A nanobody against an enoyl-CoA hydratase

The surface that this nanobody covered, on an enoyl-CoA hydratase from unclassified Betaproteobacteria, was formed by loops, strands and helices, with hydrophobic side chains lying among charged ones. All structures and binding outcomes here were computed, and none was tested by experiment.

Target sequence: MSLIVEKRGAVGWIVLNQPQKRNAINDAMWRGIPEAMARFDADREVRCVAFRGAGTEAFASGADISEFAKIRAERAAVAHYDDLLDRVLHSIQGSPKPSVAMIYGFCMGGGLEIALACDLRYCGRSGQFGIPAAKLGLAYSIEGHKRLLETVGHARAREIMFLGRRYPAEEALAMGLVHKVLADENLQGFVEDVIKTLVENAPLSIANSKTQIEEYVKACGAADQARMQAAIERCAKSADYEEGRRAFMEKRKPRFTGS

Starting nanobody: QVQLQESGGGLVQAGGSLRLSCAASGTIVSDNDMGWYRQAPGKERELVASILTDGTTRYADSVKGRFTISRDNAKNTVYLQMNSLKPEDTAVYYCAVDLPDLWFLADGYRYWGQGTQVTVSS

Backbone model:
């Protein structure tokens, strides 16, 4: 299977699985990610979604150009690709659950966009990042530009998009593409610790923060005040909010259920 | 025109060592990502080791600690030092180069050498 979707306790894992092609993302993978996110979103036992590539050569090298050429017989191949990408990005960004990208090696183009859609990104020293649209003559998607801008600011986004350069892990950290760089042998253990913390924290509090952050990073005039207020109310009226207050007063660890 | 020429393969007993060389012409090894791949009979070609333009090296788990990739920029050559060889290392070994502007495309812009046979007898 080119996309592996596995529930591992409270964590939903999504693995980009074309290691012989540096995990290039084919049509089945693009379509499968929103389906996987919907399943994990509906599963009350899943508290966090995690993404990785198979092996350690790449997270994802980008779209599978050989498969892209096969579907080009349709006149709107570029619009089709952008639609698939937009649905993936929206499924990750719109999920009430936190998402983590664990990145070894190449994280390029559409692969980098998946990672940017995740809430958190950690990479090994092997990490290599970039968006080569300008080198390919591609008009990169509206949502792709927006997410990049939101993450690194307009100055870095211009360099990344205009030059199509590849950035090693330490440069990616300096520009804000990733949260932390670790030695490759330490990355998995670190990400597992992050996931453990996410799983233990209050799900509705995390969902509230994610919703508010997403709304504020939208372009001016696009923020949906009613949606942000609803997220606040869901968190404030939750049993978890009461549990958190009670656990604090009782000097014990709270037990959050997501309700 | 990019050309890669592998050498140094052959027959070796288990536990032995070989050093593979990949001489490049039409491109500069220090300007590109370079790699060694292998293909055993009935199996898909797999990455063995790579060295990126920034000097980052990577190894397949099955060879880590036994194989070392390096390059000599003055000779425009990439090497694979293979130590503690095992019968399962038997394969045709290929040198590959990814062009710096196009390496990220799945499989359409990588150049391969002709391959060199490595046979490890028990």
């Amino acid at each position: 299977m080119s996309l592996i979707v596995e529930k591992r306790g409270a964590v939903g894992w999504i693995v980009l699985n074309q290691p012989q092609k540096r995990n290039a993302i084919n049509d089945a993978m693009w379509r499968g990610i929103p389906e996987a996110m919907a399943r994990f979103d509906a599963d009350r036992e899943v508290r966090c979604v995690a993404f990785r590539g198979a092996g350690t050569e790449a997270f994802a090298s980008g779209a599978d150009i050989s498969e892209f050429a096969k579907i080009r017989a349709e006149r709107a191949a570029v619009a089709h690709y952008d639609d698939l990408l937009d649905r993936v990005l929206h499924s990750i960004q719109g999920s009430p659950k936190p998402s983590v990208a664990m990145i070894y090696g190449f994280c390029m183009g559409g692969g980098l966009e998946i990672a940017l859609a995740c809430d958190l990104r950690y990479c090994g020293r092997s990490g290599q990042f970039g968006i080569p649209a300008a080198k390919l003559g591609l008009a990169y998607s509206i949502e792709g530009h927006k997410r990049l801008l939101e993450t690194v600011g307009h100055a870095r986004a211009r360099e990344i998009m205009f030059l199509g350069r590849r950035y090693p892990a330490e440069e990616a950290l300096a520009m804000g593409l990733v949260h932390k760089v670790l030695a490759d042998e330490n990355l998995q253990g670190f990400v597992e610790d992050v996931i453990k913390t996410l799983v233990e924290n209050a799900p509705l509090s995390i969902a509230n923060s994610k919703t508010q952050i997403e709304e504020y990073v939208k372009a001016c005039g696009a923020a949906d005040q009613a949606r942000m207020q609803a997220a606040i109310e869901r968190c404030a009226k939750s049993a978890d909010y009461e549990e958190g207050r009670r656990a604090f007063m009782e000097k014990r660890k709270p037990r959050f259920t997501g309700s | 025109q990019v050309q890669l020429q592998e050498s140094g393969g052959g027959l070796v007993q288990a536990g032995g060592s070989l050093r593979l060389s990949c001489a490049a012409s039409g491109t500069i090894v220090s300007d590109n990502d370079m790699g060694w791949y292998r293909q055993a009979p009935g199996k898909e070609r797999e990455l063995v080791a790579s060295i990126l333009t920034d000097g980052t090296t990577r190894y397949a788990d099955s060879v880590k600690g036994r194989f070392t990739i390096s390059r000599d920029n003055a000779k425009n050559t990439v090497y694979l030092q293979m130590n503690s060889l095992k019968p399962e290392d038997t394969a045709v070994y290929y040198c590959a180069v990814d062009l710096p502007d196009l390496w990220f495309l799945a499989d359409g812009y990588r150049y391969w050498g002709q391959g060199t046979q490595v046979t490890v007898s028990s």

Residues are numbered sequentially along each chain, not by an antibody scheme. Every substitution was made in the binder, on the running best, which was initially the starting nanobody.

1. Arginine 58 to serine, aspartate 98 to leucine and leucine 105 to phenylalanine were together a predicted setback. In CDR2, Arg58 had hydrogen-bonded to the backbone of target Thr56 and Glu57. In CDR3, Asp98 had formed a salt bridge with target Arg22, and Leu105 had rested against target Leu136. The variant could not be placed reliably, so its contacts were unknown.

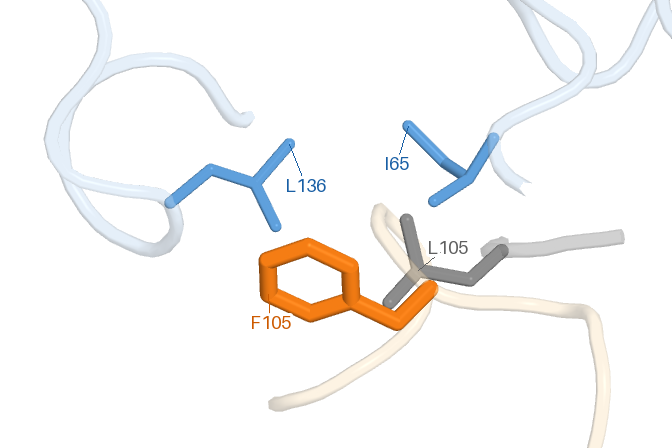
Leucine 105 to phenylalanine, overlaid on the earlier pose near target Ile65 and Leu136, with the old side chain gray, the new one orange and target residues blue. Here and below, any dashes link polar atoms that lie close in one sampled model; the description keeps to bonds found in a majority of the models.

2. With phenylalanine 104 to leucine and aspartate 107 to tyrosine, both in CDR3, predicted affinity sank below the running best. Phe104 had packed against target Pro132 and Leu136, while Asp107 had only grazed target Lys21. No dependable pose emerged, although losing an aromatic ring from a hydrophobic patch was a plausible cost.

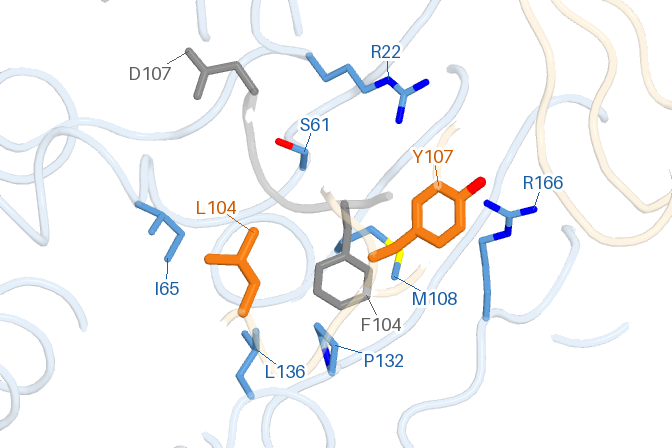
Phenylalanine 104 to leucine and aspartate 107 to tyrosine, overlaid on the earlier pose near target Arg22, Pro132 and Leu136.

3. For leucine 99 to aspartate and glycine 108 to alanine, the computed verdict was beneficial. Neither CDR3 position touched the target consistently before or after, so contacts did not explain the gain. An effect on loop shape was possible, since alanine restricts the backbone more than glycine. This variant became the running best.

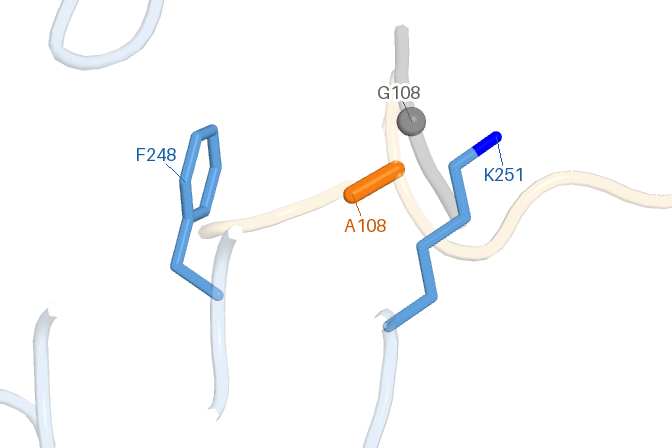
Glycine 108 to alanine, with the old binder overlaid on the new pose near target Phe248 and Lys251.

4. Aspartate 98 to alanine, leucine 102 to phenylalanine and arginine 110 to lysine, all in CDR3, were a predicted improvement. The pose shifted, and Ala98 gave up the salt bridge with target Arg22. Where Leu102 had made no steady contact, Phe102 packed against two helical target residues, Leu136 and Phe248. Arg110 had sat near the like charge of target Arg22, whereas Lys110 hydrogen-bonded to the backbone of target Lys251. Added hydrophobic burial and reduced repulsion could both have helped. All three substitutions were carried forward.

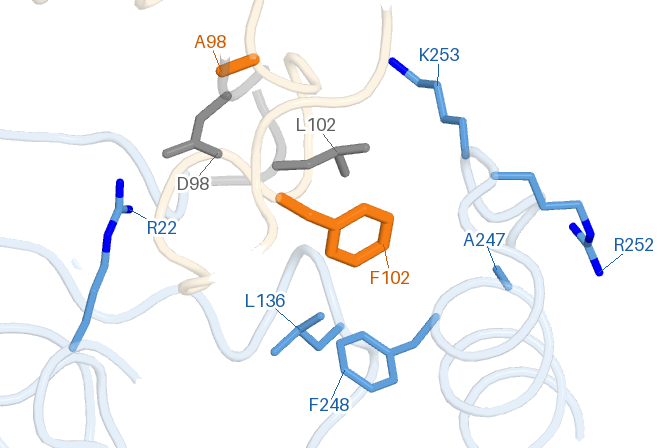
Leucine 102 to phenylalanine and aspartate 98 to alanine, with target Arg22, Leu136 and Phe248.

5. With aspartate 33 to tyrosine, threonine 56 to lysine and phenylalanine 104 to glutamine, predicted affinity fell far below the running best. Asp33 in CDR1 had paired with target Arg166, Thr56 in CDR2 had touched target Ser126, and Phe104 had covered target Met108, Pro132 and Leu136. No trustworthy pose was found. Removing a salt bridge and offering a polar amide to a hydrophobic patch were both plausible causes.

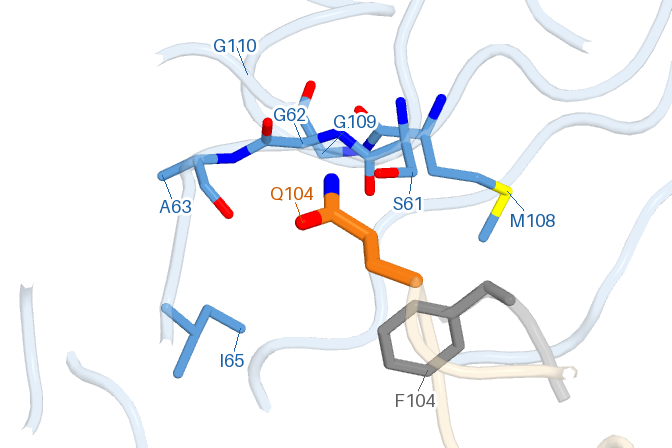
Phenylalanine 104 to glutamine, overlaid on the earlier pose near target Ser61, Ile65 and Met108.

6. For threonine 56 to valine and tryptophan 103 to isoleucine, the computed verdict was strongly detrimental. Trp103 in CDR3 had spanned target Phe106, Met108 and Arg166. Ile103 kept the backbone hydrogen bond to target Arg22 but packed only against Arg166. Val56, lacking threonine's hydroxyl, merely brushed target Ser126 and its neighbors. A new salt bridge from binder Asp101 to target Lys135 evidently did not compensate.

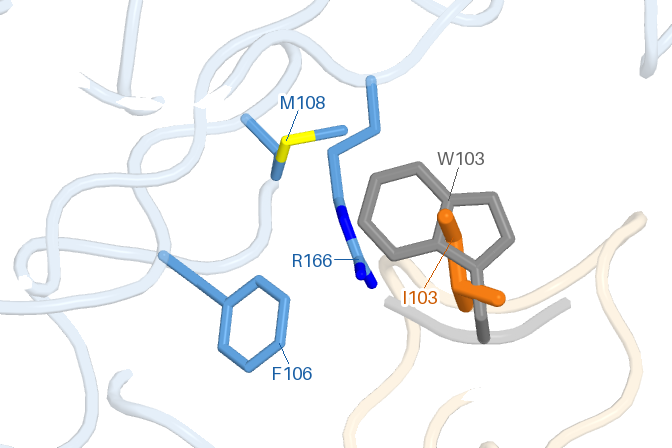
Tryptophan 103 to isoleucine, with target Phe106, Met108 and Arg166.

7. Tryptophan 103 to isoleucine alone was a predicted setback. Ile103 touched target Arg22, Phe106 and Arg166 but again lost Met108, suggesting that this site needed the broad indole ring. The larger loss in variant 6 implied that Val56 had added a cost of its own.

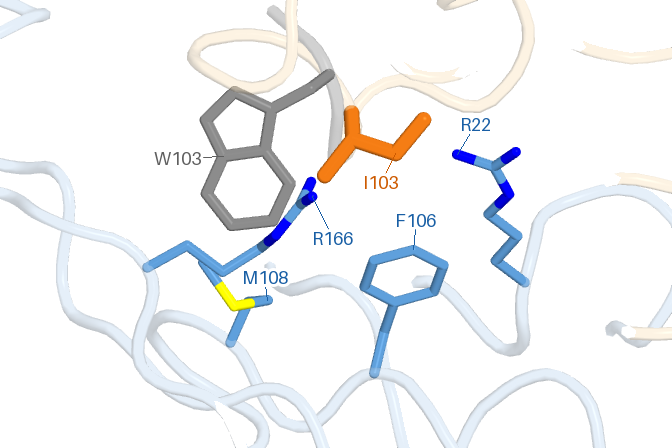
Tryptophan 103 to isoleucine, with target Arg22, Phe106, Met108 and Arg166.

8. With aspartate 33 to glutamine, tryptophan 103 to isoleucine and alanine 106 to serine, predicted affinity sank far below the running best. The pose was too uncertain to read. Beyond the cost of Ile103, neutral Gln33 could not reproduce the salt bridge to target Arg166, and Ser106 put a hydroxyl where CDR3 had packed against target Lys21. Either might have deepened the loss.

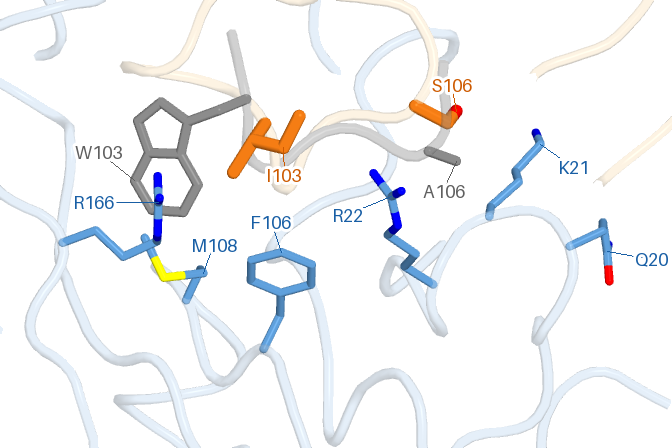
Tryptophan 103 to isoleucine and alanine 106 to serine, with target Lys21, Phe106, Met108 and Arg166.

9. For phenylalanine 104 to valine, the computed verdict was detrimental. Val104 still touched target Met108 and Pro132 but no longer reached Leu136, and neighboring binder Leu105 lost its backbone hydrogen bond to target Arg22. Hydrophobic character alone was apparently insufficient without the ring's reach.

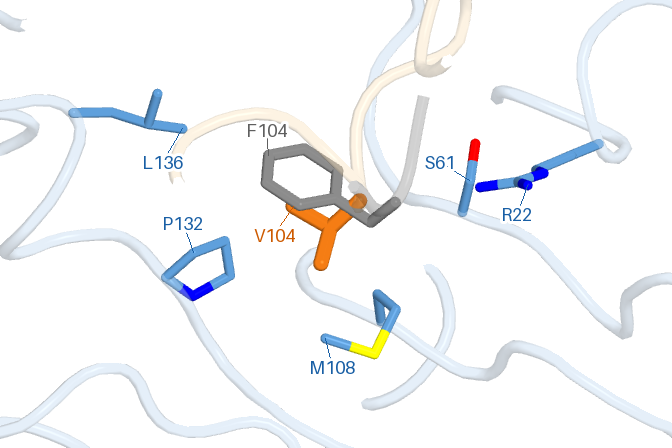
Phenylalanine 104 to valine, with target Met108, Pro132 and Leu136.

10. Aspartate 54 to tyrosine, phenylalanine 102 to leucine and lysine 110 to arginine were a predicted setback. Tyr54 in CDR2 still lay against target Pro168 but lost the hydrogen bond to target Gln128. Leu102 left target Leu136 and Phe248 for Lys253, while Arg110 preserved the bond to the target Lys251 backbone. The losses at positions 54 and 102 probably outweighed new salt bridges from binder Asp101 to target Lys135 and Lys253.

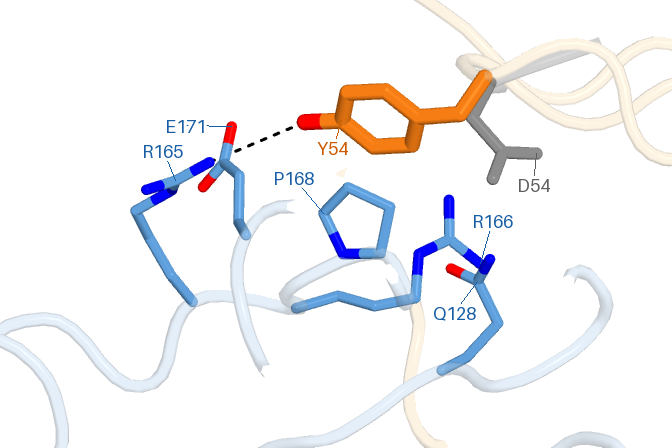
Aspartate 54 to tyrosine, with target Gln128, Arg166 and Pro168.

11. With arginine 58 to methionine, predicted affinity rose above the running best. By this stage Arg58 had only packed against target Glu57, without its original hydrogen bonds. Met58 kept that contact and added target Gly105, Phe106 and Ser126, so a flexible, uncharged chain seemed to fit this spot better. Elsewhere, binder Asp101 gained a hydrogen bond to the target Lys253 backbone. This variant became the running best.

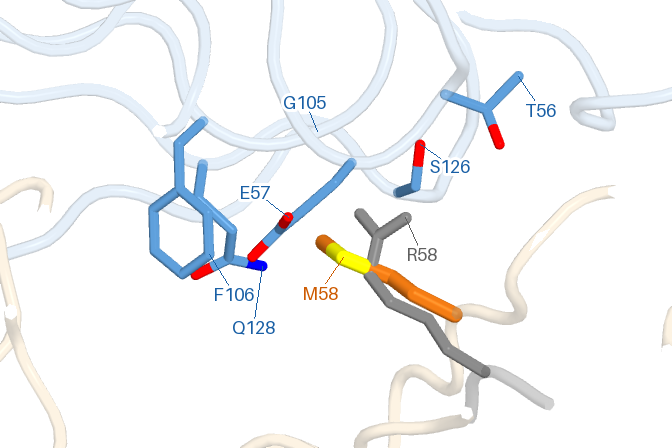
Arginine 58 to methionine, with target Glu57, Gly105, Phe106 and Ser126.

12. For threonine 53 to tryptophan, phenylalanine 104 to leucine and lysine 110 to tryptophan, the computed verdict was strongly detrimental. Position 53 in CDR2 only grazed target Arg166 in either form. Leu104 kept target Pro132 but lost Lys135 and Leu136, and Trp110 lost the hold on target Lys251. The added bulk bought no steady contact, while two probable anchors were weakened.

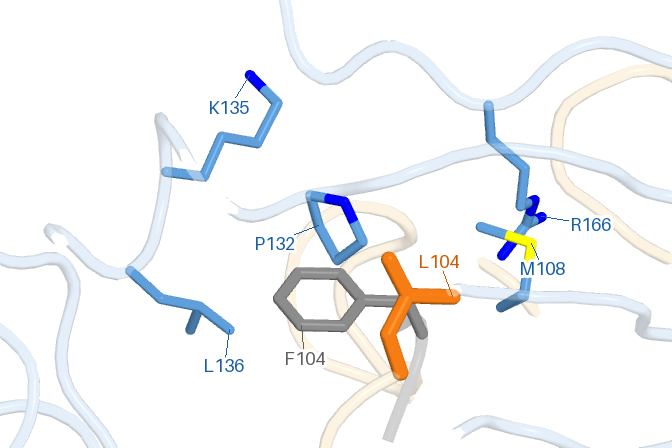
Phenylalanine 104 to leucine, with target Pro132, Lys135 and Leu136.

13. Leucine 105 to alanine was predicted to be a wash. Like leucine, Ala105 touched target Phe248 and hydrogen-bonded to target Arg22 through its own backbone, which suggested that the longer side chain contributed little. The running best retained Leu105.

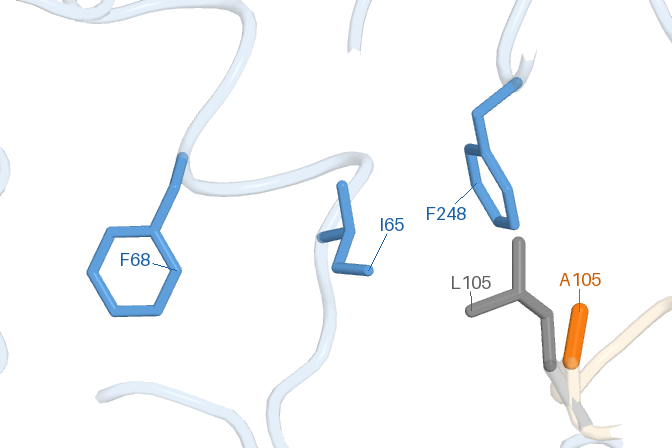
Leucine 105 to alanine, with target Ile65, Phe68 and Phe248.

14. With aspartate 101 to lysine, tryptophan 103 to tyrosine and tyrosine 109 to leucine, predicted affinity dropped far below the running best. Lys101 lost the hydrogen bond to the target Lys253 backbone and lay against target Arg252 and Lys253, where like charges probably repelled. Tyr103 gained a bond to the target Gly164 backbone but lost target Phe106 and Arg22. Leu109 gave up only a glancing contact with target Arg22. No single substitution could be blamed.

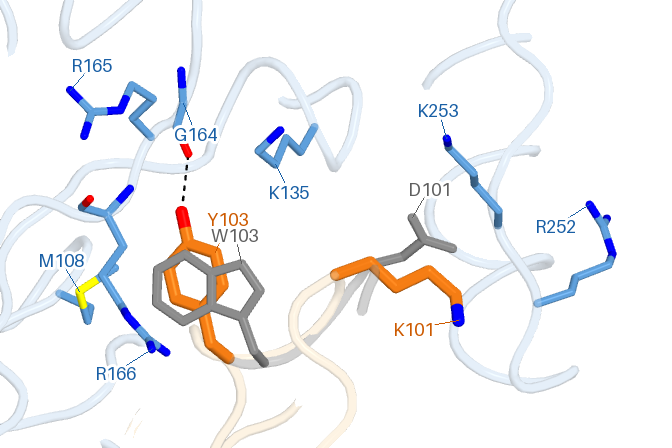
Tryptophan 103 to tyrosine and aspartate 101 to lysine, with target Met108, Gly164, Arg252 and Lys253.

15. For leucine 52 to methionine and leucine 105 to serine, the computed verdict was detrimental. Met52 in CDR2 kept target Phe106 but lost Gln128, as did nearby binder Asp54. Ser105 preserved both of leucine's contacts. This pointed toward position 52, although a hydroxyl beside target Phe248 might also have been unfavorable.

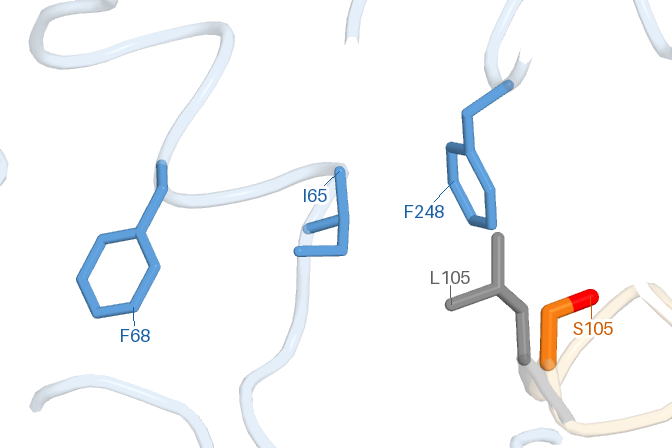
Leucine 105 to serine, with target Ile65, Phe68 and Phe248.

The best design overall was variant 11, which carried Met58, Ala98, Asp99, Phe102, Ala108 and Lys110. It was predicted to bind far better than the starting nanobody, with moderate confidence in the modelled interface.

Final nanobody: QVQLQESGGGLVQAGGSLRLSCAASGTIVSDNDMGWYRQAPGKERELVASILTDGTTMYADSVKGRFTISRDNAKNTVYLQMNSLKPEDTAVYYCAVADPDFWFLADAYKYWGQGTQVTVSS

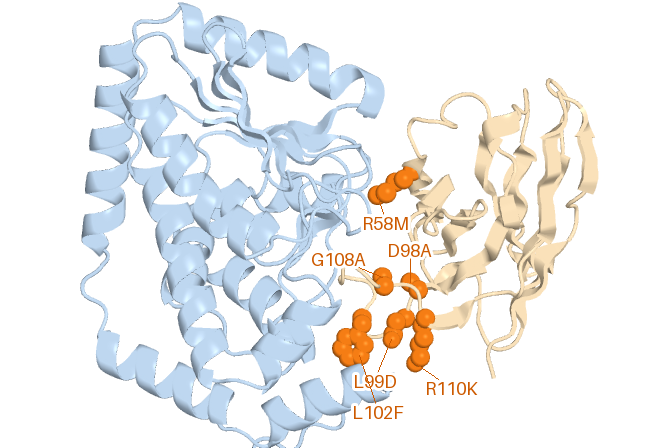
The final complex, with the target pale blue, the binder pale orange and the side chains that differ from the start as orange spheres.

The predictions favored large aromatic side chains in CDR3: Trp103 across target Phe106, Met108 and Arg166, Phe104 on target Pro132 and Leu136, and Phe102 against target Leu136 and Phe248. They also favored uncharged Met58 beside target Phe106. Single substitutions supported the choices at positions 58, 103 and 104, and showed that alanine could serve at 105.

Evidence from combined substitutions, which also underlay the choice of Phe102, was less direct. It favored keeping Asp33 opposite target Arg166, Leu52 and Asp54 at target Gln128, Thr56 at target Ser126, and Asp101 and Lys110 along the backbone of the target's basic loop from Lys251 to Lys253. The changes to avoid, by these predictions, were smaller side chains at the three aromatic positions, loss of the acid at 33, a positive charge at 101 and a bulky aromatic at 110.